# Fitting a helical minibinder to a UPF0738 protein

A surface that mixes exposed hydrocarbon with charged groups poses an awkward chemical problem. A binder has to cover the nonpolar side chains while giving each nearby charge either a partner or access to water. The site on the UPF0738 protein BkAM31D_17295, from Bacillaceae, was such a surface, built from β-strands and flanking loops, and the binder was a helical protein of 75 residues.

Target sequence: MKKLMVNKMTEEQDFLKAHLNEEINLELANSLKAGSRMLVDSDGLAFIYILENDTAFYYVTFEQSTWPYLKKLLVTNKSLILDLGNEKSIELTSMFEELTFLTENIDGNSNYGEVMEKAVKEVFN

Starting binder sequence: KDYAALARRLAEEAMKDEELAEVAEEALESVERKLADASPEEFDELIEALLFEFKNSRREFYEEAKRRFEEFKSQ

Predicted starting complex, target first:
Amino acid sequence: MKKLMVNKMTEEQDFLKAHLNEEINLELANSLKAGSRMLVDSDGLAFIYILENDTAFYYVTFEQSTWPYLKKLLVTNKSLILDLGNEKSIELTSMFEELTFLTENIDGNSNYGEVMEKAVKEVFN
Amino acid sequence: KDYAALARRLAEEAMKDEELAEVAEEALESVERKLADASPEEFDELIEALLFEFKNSRREFYEEAKRRFEEFKSQ
């Protein structure tokens, strides 16, 4: 899996911002589009937002340390901008809707495992 | 090695499950499109992407499909 690890999140006046632990090569950054979909990595205790281009998927990974800011996204309904470095950024479209669905779907769902279910409940409920 | 045939076979088995069917159909279409344009170096990761979609819905199916993929790679 091509993972892009979110290192830090900040709250701006009109949006939330996510920063990766490494800059993305400019040519790659220019090729990427927001996939408008999220997945769960229950073993890694992470939410995943999908970026993609014509040949690959890139998995923007939000580990537990970022979840307080993800909760803030649900509370404020602010847009989330991903900083790719090199003055490139991309709006993570549909983040509110996808994260809402996932956090509700995890509650009481054994497919995700007890550890993930408990961790999500602690932050998002 | 025929990665497109593998992807189709795995997704078609997933489509027999009502909860996986729509996810499997959409994931297969996306993965098949990328397989046509990707270099061979990216093929394993595209199958892994397909399997990851299944994991979110049916972990037991994912674990079996993953074992079949590992066997496929070893040939």
């Amino acid at each position: 899996m091509k993972k892009l690890m979110v290192n830090k999140m900040t709250e701006e006046q009109d949006f939330l911002k996510a920063h990766l632990n490494e800059e993305i090569n400019l040519e790659l950054a220019n090729s990427l589009k927001a996939g408008s979909r999220m997945l769960v990595d229950s073993d890694g205790l992470a939410f995943i937002y999908i970026l993609e281009n014509d040949t690959a998927f890139y998995y923007v990974t939000f580990e537990q340390s970022t979840w307080p800011y993800l909760k803030k996204l649900l509370v404020t309904n602010k847009s989330l901008i991903l900083d790719l470095g090199n003055e490139k950024s991309i709006e993570l479209t549909s983040m509110f809707e996808e994260l809402t669905f996932l956090t509700e779907n995890i509650d009481g769902n054994s497919n995700y495992g007890e550890v993930m279910e408990k961790a999500v409940k602690e932050v998002f409920n | 090695k025929d990665y497109a045939a593998l992807a189709r076979r795995l997704a078609e088995e997933a489509m027999k499950d009502e909860e996986l069917a729509e996810v499997a159909e959409e994931a297969l279409e996306s993965v098949e499109r990328k397989l046509a344009d990707a270099s061979p170096e990216e093929f394993d990761e595209l199958i892994e992407a397909l399997l990851f979609e299944f994991k979110n819905s049916r972990r037991e199916f994912y674990e079996e499909a993953k074992r079949r993929f590992e066997e496929f790679k070893s040939q």

All structures, gains and losses described here came from computation, and none from measurement. Each candidate was made from the best design so far, called the baseline, and compared with it.

In the starting model, binder helix 3 lay across the site, with its F52 against target M1, L39, D41, I48 and Y59. Helix 2 met the target segment from E52 to F57, and R59 of helix 4 reached target S42, D43 and N111.

## Helix 3 across the strands

The first candidate carried L46P, replacing a helix 3 leucine that rested against target F57. The result was a large predicted loss, and the binder could no longer be placed with confidence. Proline lacks the amide hydrogen needed within a helix, so it probably distorted the backbone as well as removing the leucine contact.

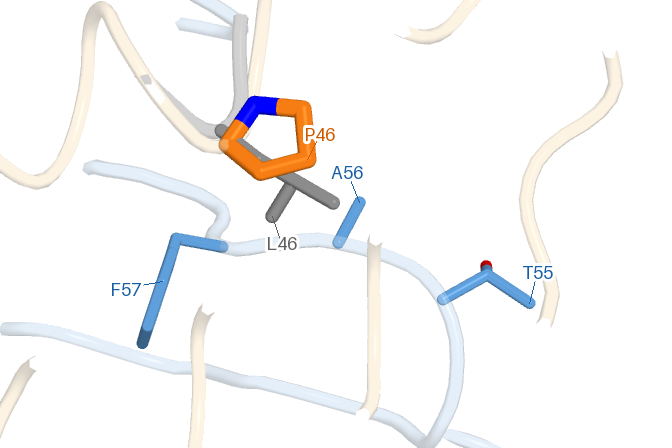
Binder edit L46P near target T55, A56 and F57, with the old side chain in gray, the new one in orange and target residues in blue. In every panel, a dashed line is a polar contact in that particular model; the description keeps to bonds found in a majority of the models.

At the end of the same helix, S57G removed a serine side chain that only grazed target N111. This too brought a large predicted loss, with no reliable model of the complex. So slight a contact was unlikely to account for it, and glycine's flexibility may instead have loosened the helix end.

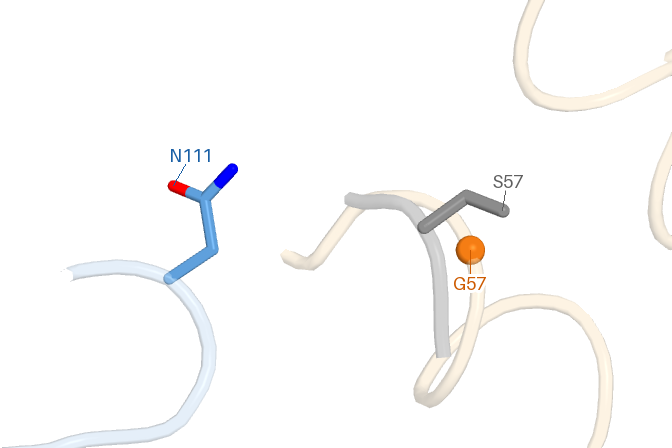
Binder edit S57G beside target N111.

S57H exchanged that serine, at the fringe of target N111, for histidine. A predicted gain followed, and the candidate became the baseline. Histidine touched N111 just as lightly, so the contacts did not explain the improvement.

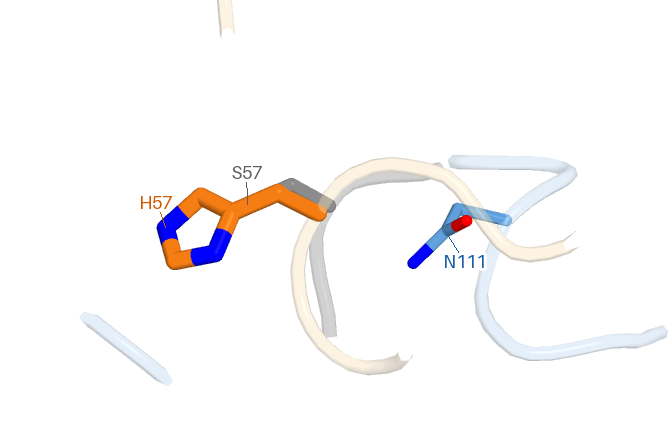
Binder edit S57H beside target N111.

The next candidate combined E53L and K55T in helix 3. Binder E53 had formed a salt bridge with target R37 and lain against L39, while binder K55 had paired with target D43 and made a backbone hydrogen bond to N111. The predicted loss was large, and no dependable binding mode emerged. Leaving target R37 and D43 without these charged partners was a plausible cause, although neither edit was tested alone.

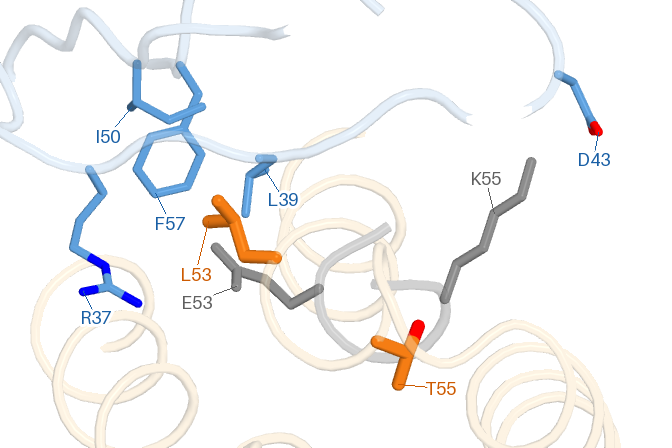
Binder edits E53L and K55T with target R37, L39, D43, I50 and F57.

## The flanks near target E52 and N111

On helix 2, S30V replaced a serine in marginal contact with target E52 and F57. It produced a large predicted loss and left the binder's position uncertain. Valine branches close to the backbone and may have been hard to accommodate, but the sparse original contacts offered little evidence.

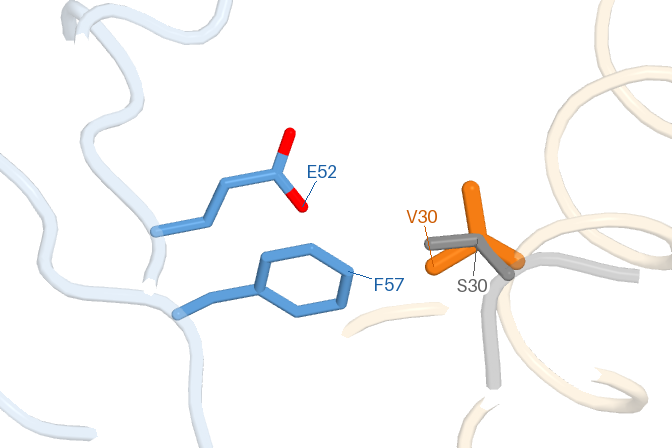
Binder edit S30V near target E52 and F57.

One turn along, K34F changed a lysine that lay against target E52, D54, T55, A56 and F57, forming a salt bridge with E52 and a hydrogen bond to the backbone of N53. The candidate suffered a large predicted loss and had no credible bound arrangement. Phenylalanine offered nonpolar surface, but probably could not compensate for the polar bonds of the lysine's amino group.

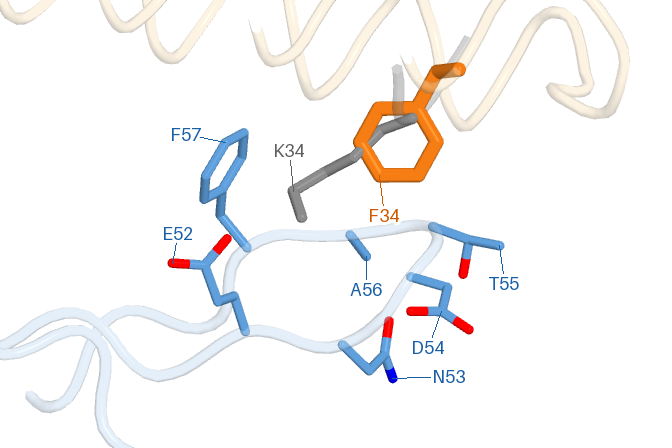
Binder edit K34F, overlaid on the baseline pose, with target residues E52 through F57.

Across the site, R58M altered an arginine in the loop after helix 3 that just brushed target N111. Here again the predicted loss was large, and the complex could not be modelled confidently. Direct contacts did not explain this; the arginine may have mattered to the binder's own structure or charge balance.

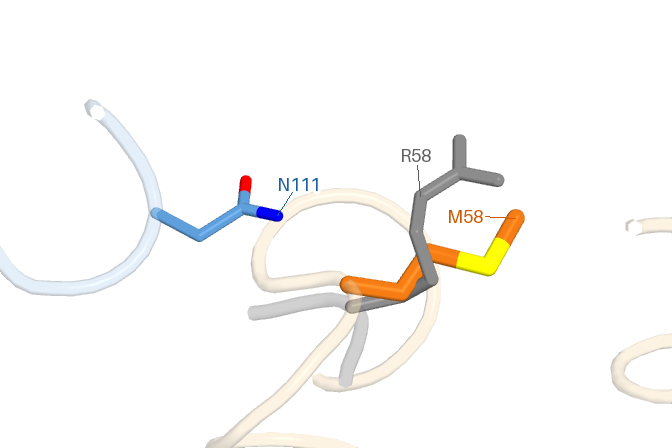
Binder edit R58M beside target N111.

## Target F57 and the amino terminus

L46I swapped the helix 3 leucine on target F57 for its isomer. The outcome was a large predicted loss. Isoleucine lost the F57 contact and merely skimmed target T55, while binder K34 no longer lay against target D54. The position apparently depended on shape, since moving a branch toward the backbone was costly even with size and hydrophobicity preserved.

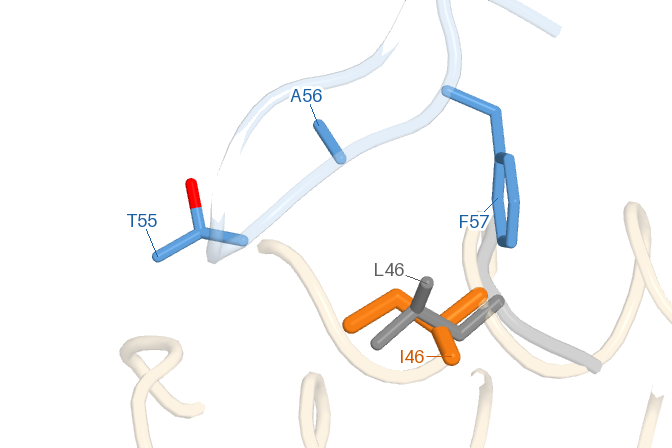
Binder edit L46I near target T55, A56 and F57.

Next door in helix 3, E45D shortened a glutamate that leaned on target K2 and formed a salt bridge with it. This gave a predicted gain and joined S57H in the baseline. Aspartate kept the salt bridge and added a hydrogen bond to the backbone of target M1, and binder E42 also paired with target K2. The shorter acid may have allowed a better polar network around the target's amino terminus in this design.

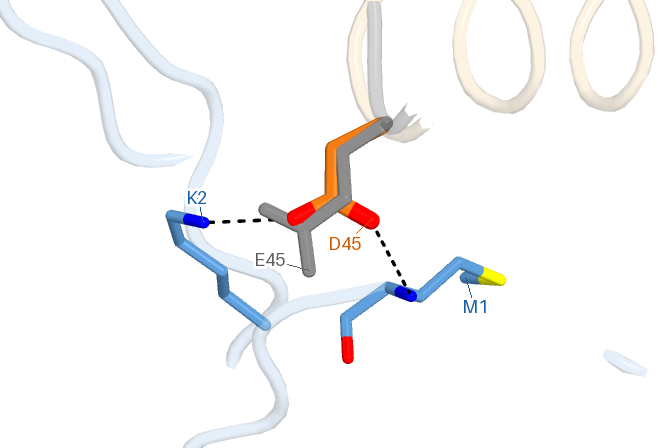
Binder edit E45D with target M1 and K2.

L46W and A49M together enlarged two helix 3 residues that sat against target F57. A large predicted loss resulted, with no trustworthy placement of the binder. Crowding around the target's aromatic ring seemed likely, though the effect could not be assigned to either edit.

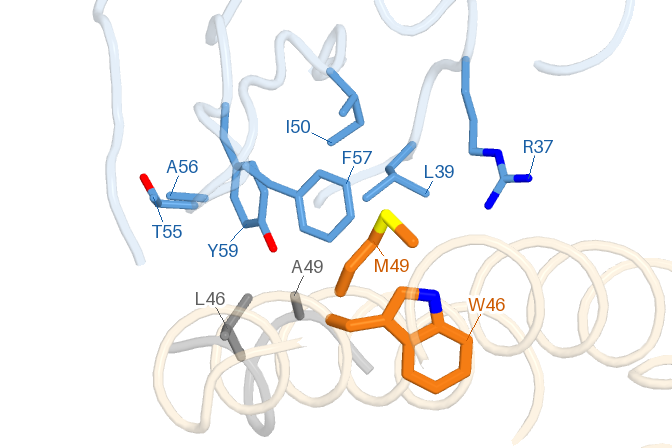
Binder edits L46W and A49M among target residues including L39, I50, F57 and Y59.

Another candidate paired L46I with K55Q, changing the leucine on target F57 and the lysine that bonded to target D43 and N111. It also registered a large predicted loss. Glutamine kept the backbone hydrogen bond to N111 but lost the salt bridge to D43. Isoleucine again only skimmed target T55, and binder K34 again lost contact with target D54. Because L46I had been so costly alone, the price of K55Q remained unknown.

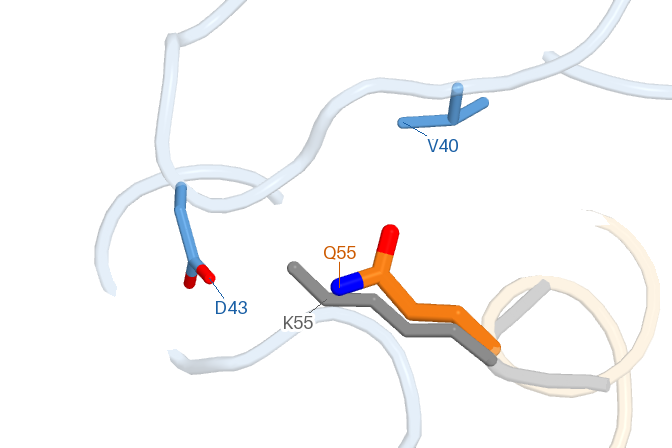
Binder edit K55Q near target V40 and D43.

## Around the target's E52 to F57 turn

K34E and A49S reversed the charge of the helix 2 lysine paired with target E52 and added a hydroxyl to the helix 3 alanine on target F57. The pair incurred a large predicted loss and yielded no convincing complex. The new glutamate may have been repelled by target E52 and D54, and serine may have suited the aromatic contact poorly, but their effects were not separated.

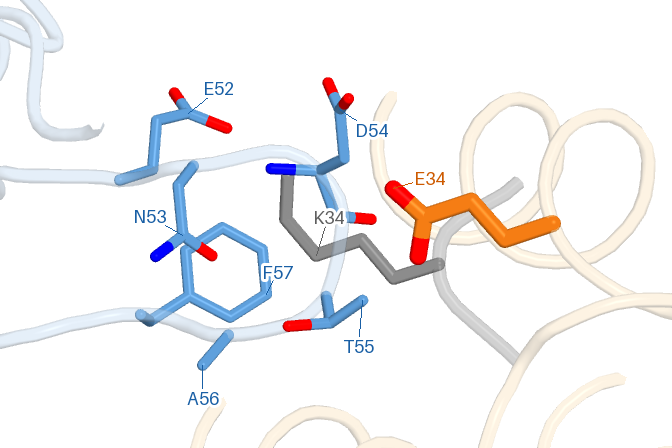
Binder edit K34E, overlaid on the baseline pose, with target residues E52 through F57.

In the loop between helices 2 and 3, A38I enlarged an alanine that sat against target T55. The predicted loss was large, and the binding geometry became uncertain. A space suited to a methyl group may have been too tight for isoleucine.

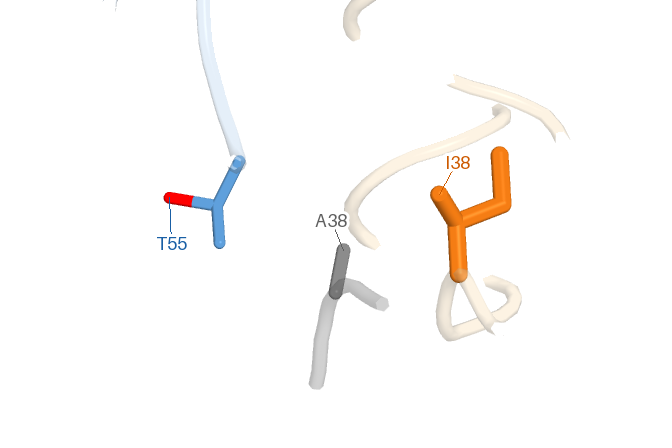
Binder edit A38I beside target T55.

K34F was then tried on the baseline containing D45, again replacing the lysine that bonded to target E52 and the N53 backbone. As before, it gave a large predicted loss without a reliable pose. Together with the candidate containing K34E, this suggested that the turn favored a flexible chain with a positive, hydrogen-donating tip.

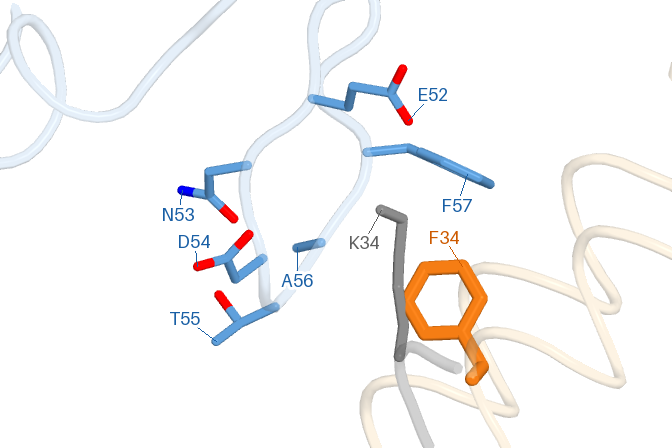
Binder edit K34F with target E52, N53, D54, T55, A56 and F57.

V31L lengthened a helix 2 valine that made only glancing contact with target F57. It led to a large predicted loss, and no bound position was well supported. The contacts gave no clear reason, although leucine might have disturbed packing between the binder's helices.

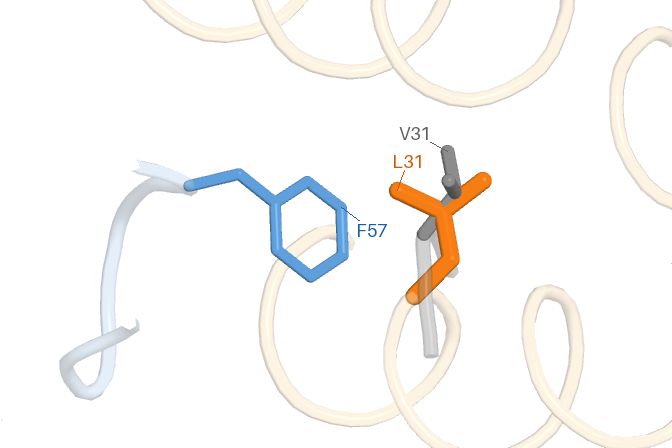
Binder edit V31L near target F57.

A38N put a polar amide in place of the loop alanine against target T55. The candidate showed a large predicted loss. Yet asparagine stayed against T55 and even added a hydrogen bond to its backbone, so the contacts alone did not account for the result. With both isoleucine and asparagine disfavored, small size was the likeliest requirement.

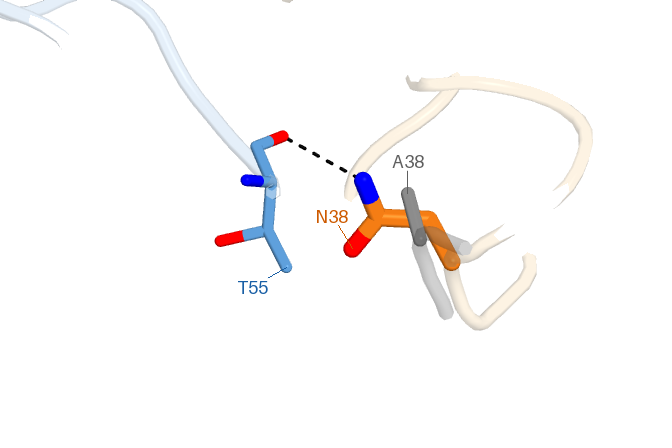
Binder edit A38N beside target T55.

## The two ends of helix 3

N56Q and H57V changed neighbors at the carboxyl end of helix 3. Binder N56 had lain against target L39 and V40, hydrogen-bonded to the V40 backbone, and made backbone hydrogen bonds to target N111 and Y112; binder H57 had grazed N111. The combination earned a predicted gain, and both edits entered the baseline. Glutamine and valine kept the same contacts, which left the gain unexplained. A subtle improvement in fit was possible, but neither edit could be credited alone.

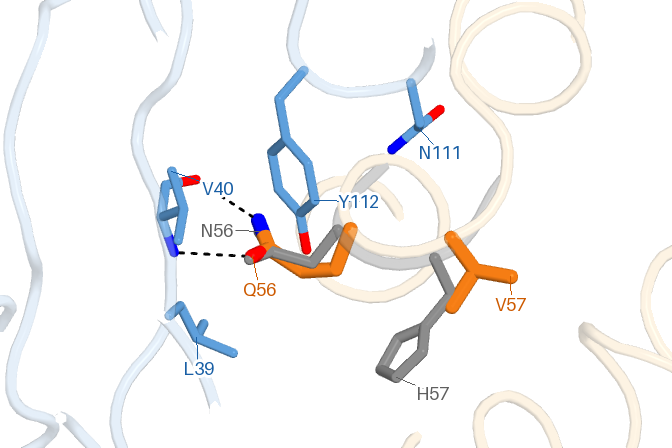
Binder edits N56Q and H57V with target L39, V40, N111 and Y112.

Toward the other end, D45E restored glutamate in place of the aspartate that bonded to target K2 and the M1 backbone. The prediction was essentially unchanged, and the baseline kept D45. Glutamate lay against K2 and retained the salt bridge, while the hydrogen bonds from binder positions 45 and 48 to target M1 disappeared. Those bonds therefore seemed dispensable here, and aspartate's earlier advantage may have depended on the rest of the sequence.

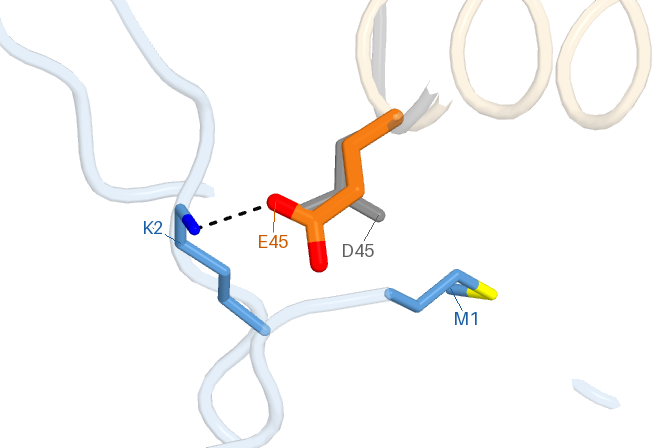
Binder edit D45E with target M1 and K2.

## The whole interface

The best design carried E45D, N56Q and S57V relative to the start, with the valine reached by way of histidine. It showed a large predicted gain over the starting binder, and its interface was modelled with confidence.

Final binder sequence: KDYAALARRLAEEAMKDEELAEVAEEALESVERKLADASPEEFDDLIEALLFEFKQVRREFYEEAKRRFEEFKSQ

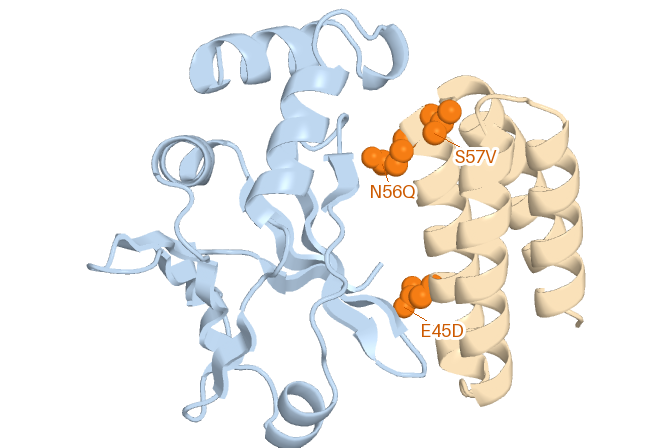
The final complex, with the target in pale blue, the binder in pale orange and the side chains changed by E45D, N56Q and S57V as orange spheres.

Around the target's E52 to F57 turn, the predictions favored a close fit: lysine at binder position 34 for target E52 and the N53 backbone, a small alanine at 38 against T55, and leucine at 46 against F57. Binder A49 also met F57, although it was changed only alongside other edits. Binder F52 covered the patch around target L39 and I48, and binder R59 bonded to target S42, D43 and N111, but neither was varied.

Elsewhere the predictions favored complementary charges, with either acid at binder position 45 for target K2 and, on the weaker evidence of paired edits, binder E53 for target R37 and binder K55 for target D43. Near target V40 and N111, the preferred binder combination was Q56 with V57. They disfavored proline at 46 and glycine at 57, a reshaped side chain at 46, added bulk at 30, 31 or 38, and uncharged replacements for binder K34 or R58, even where the original residue scarcely reached the target.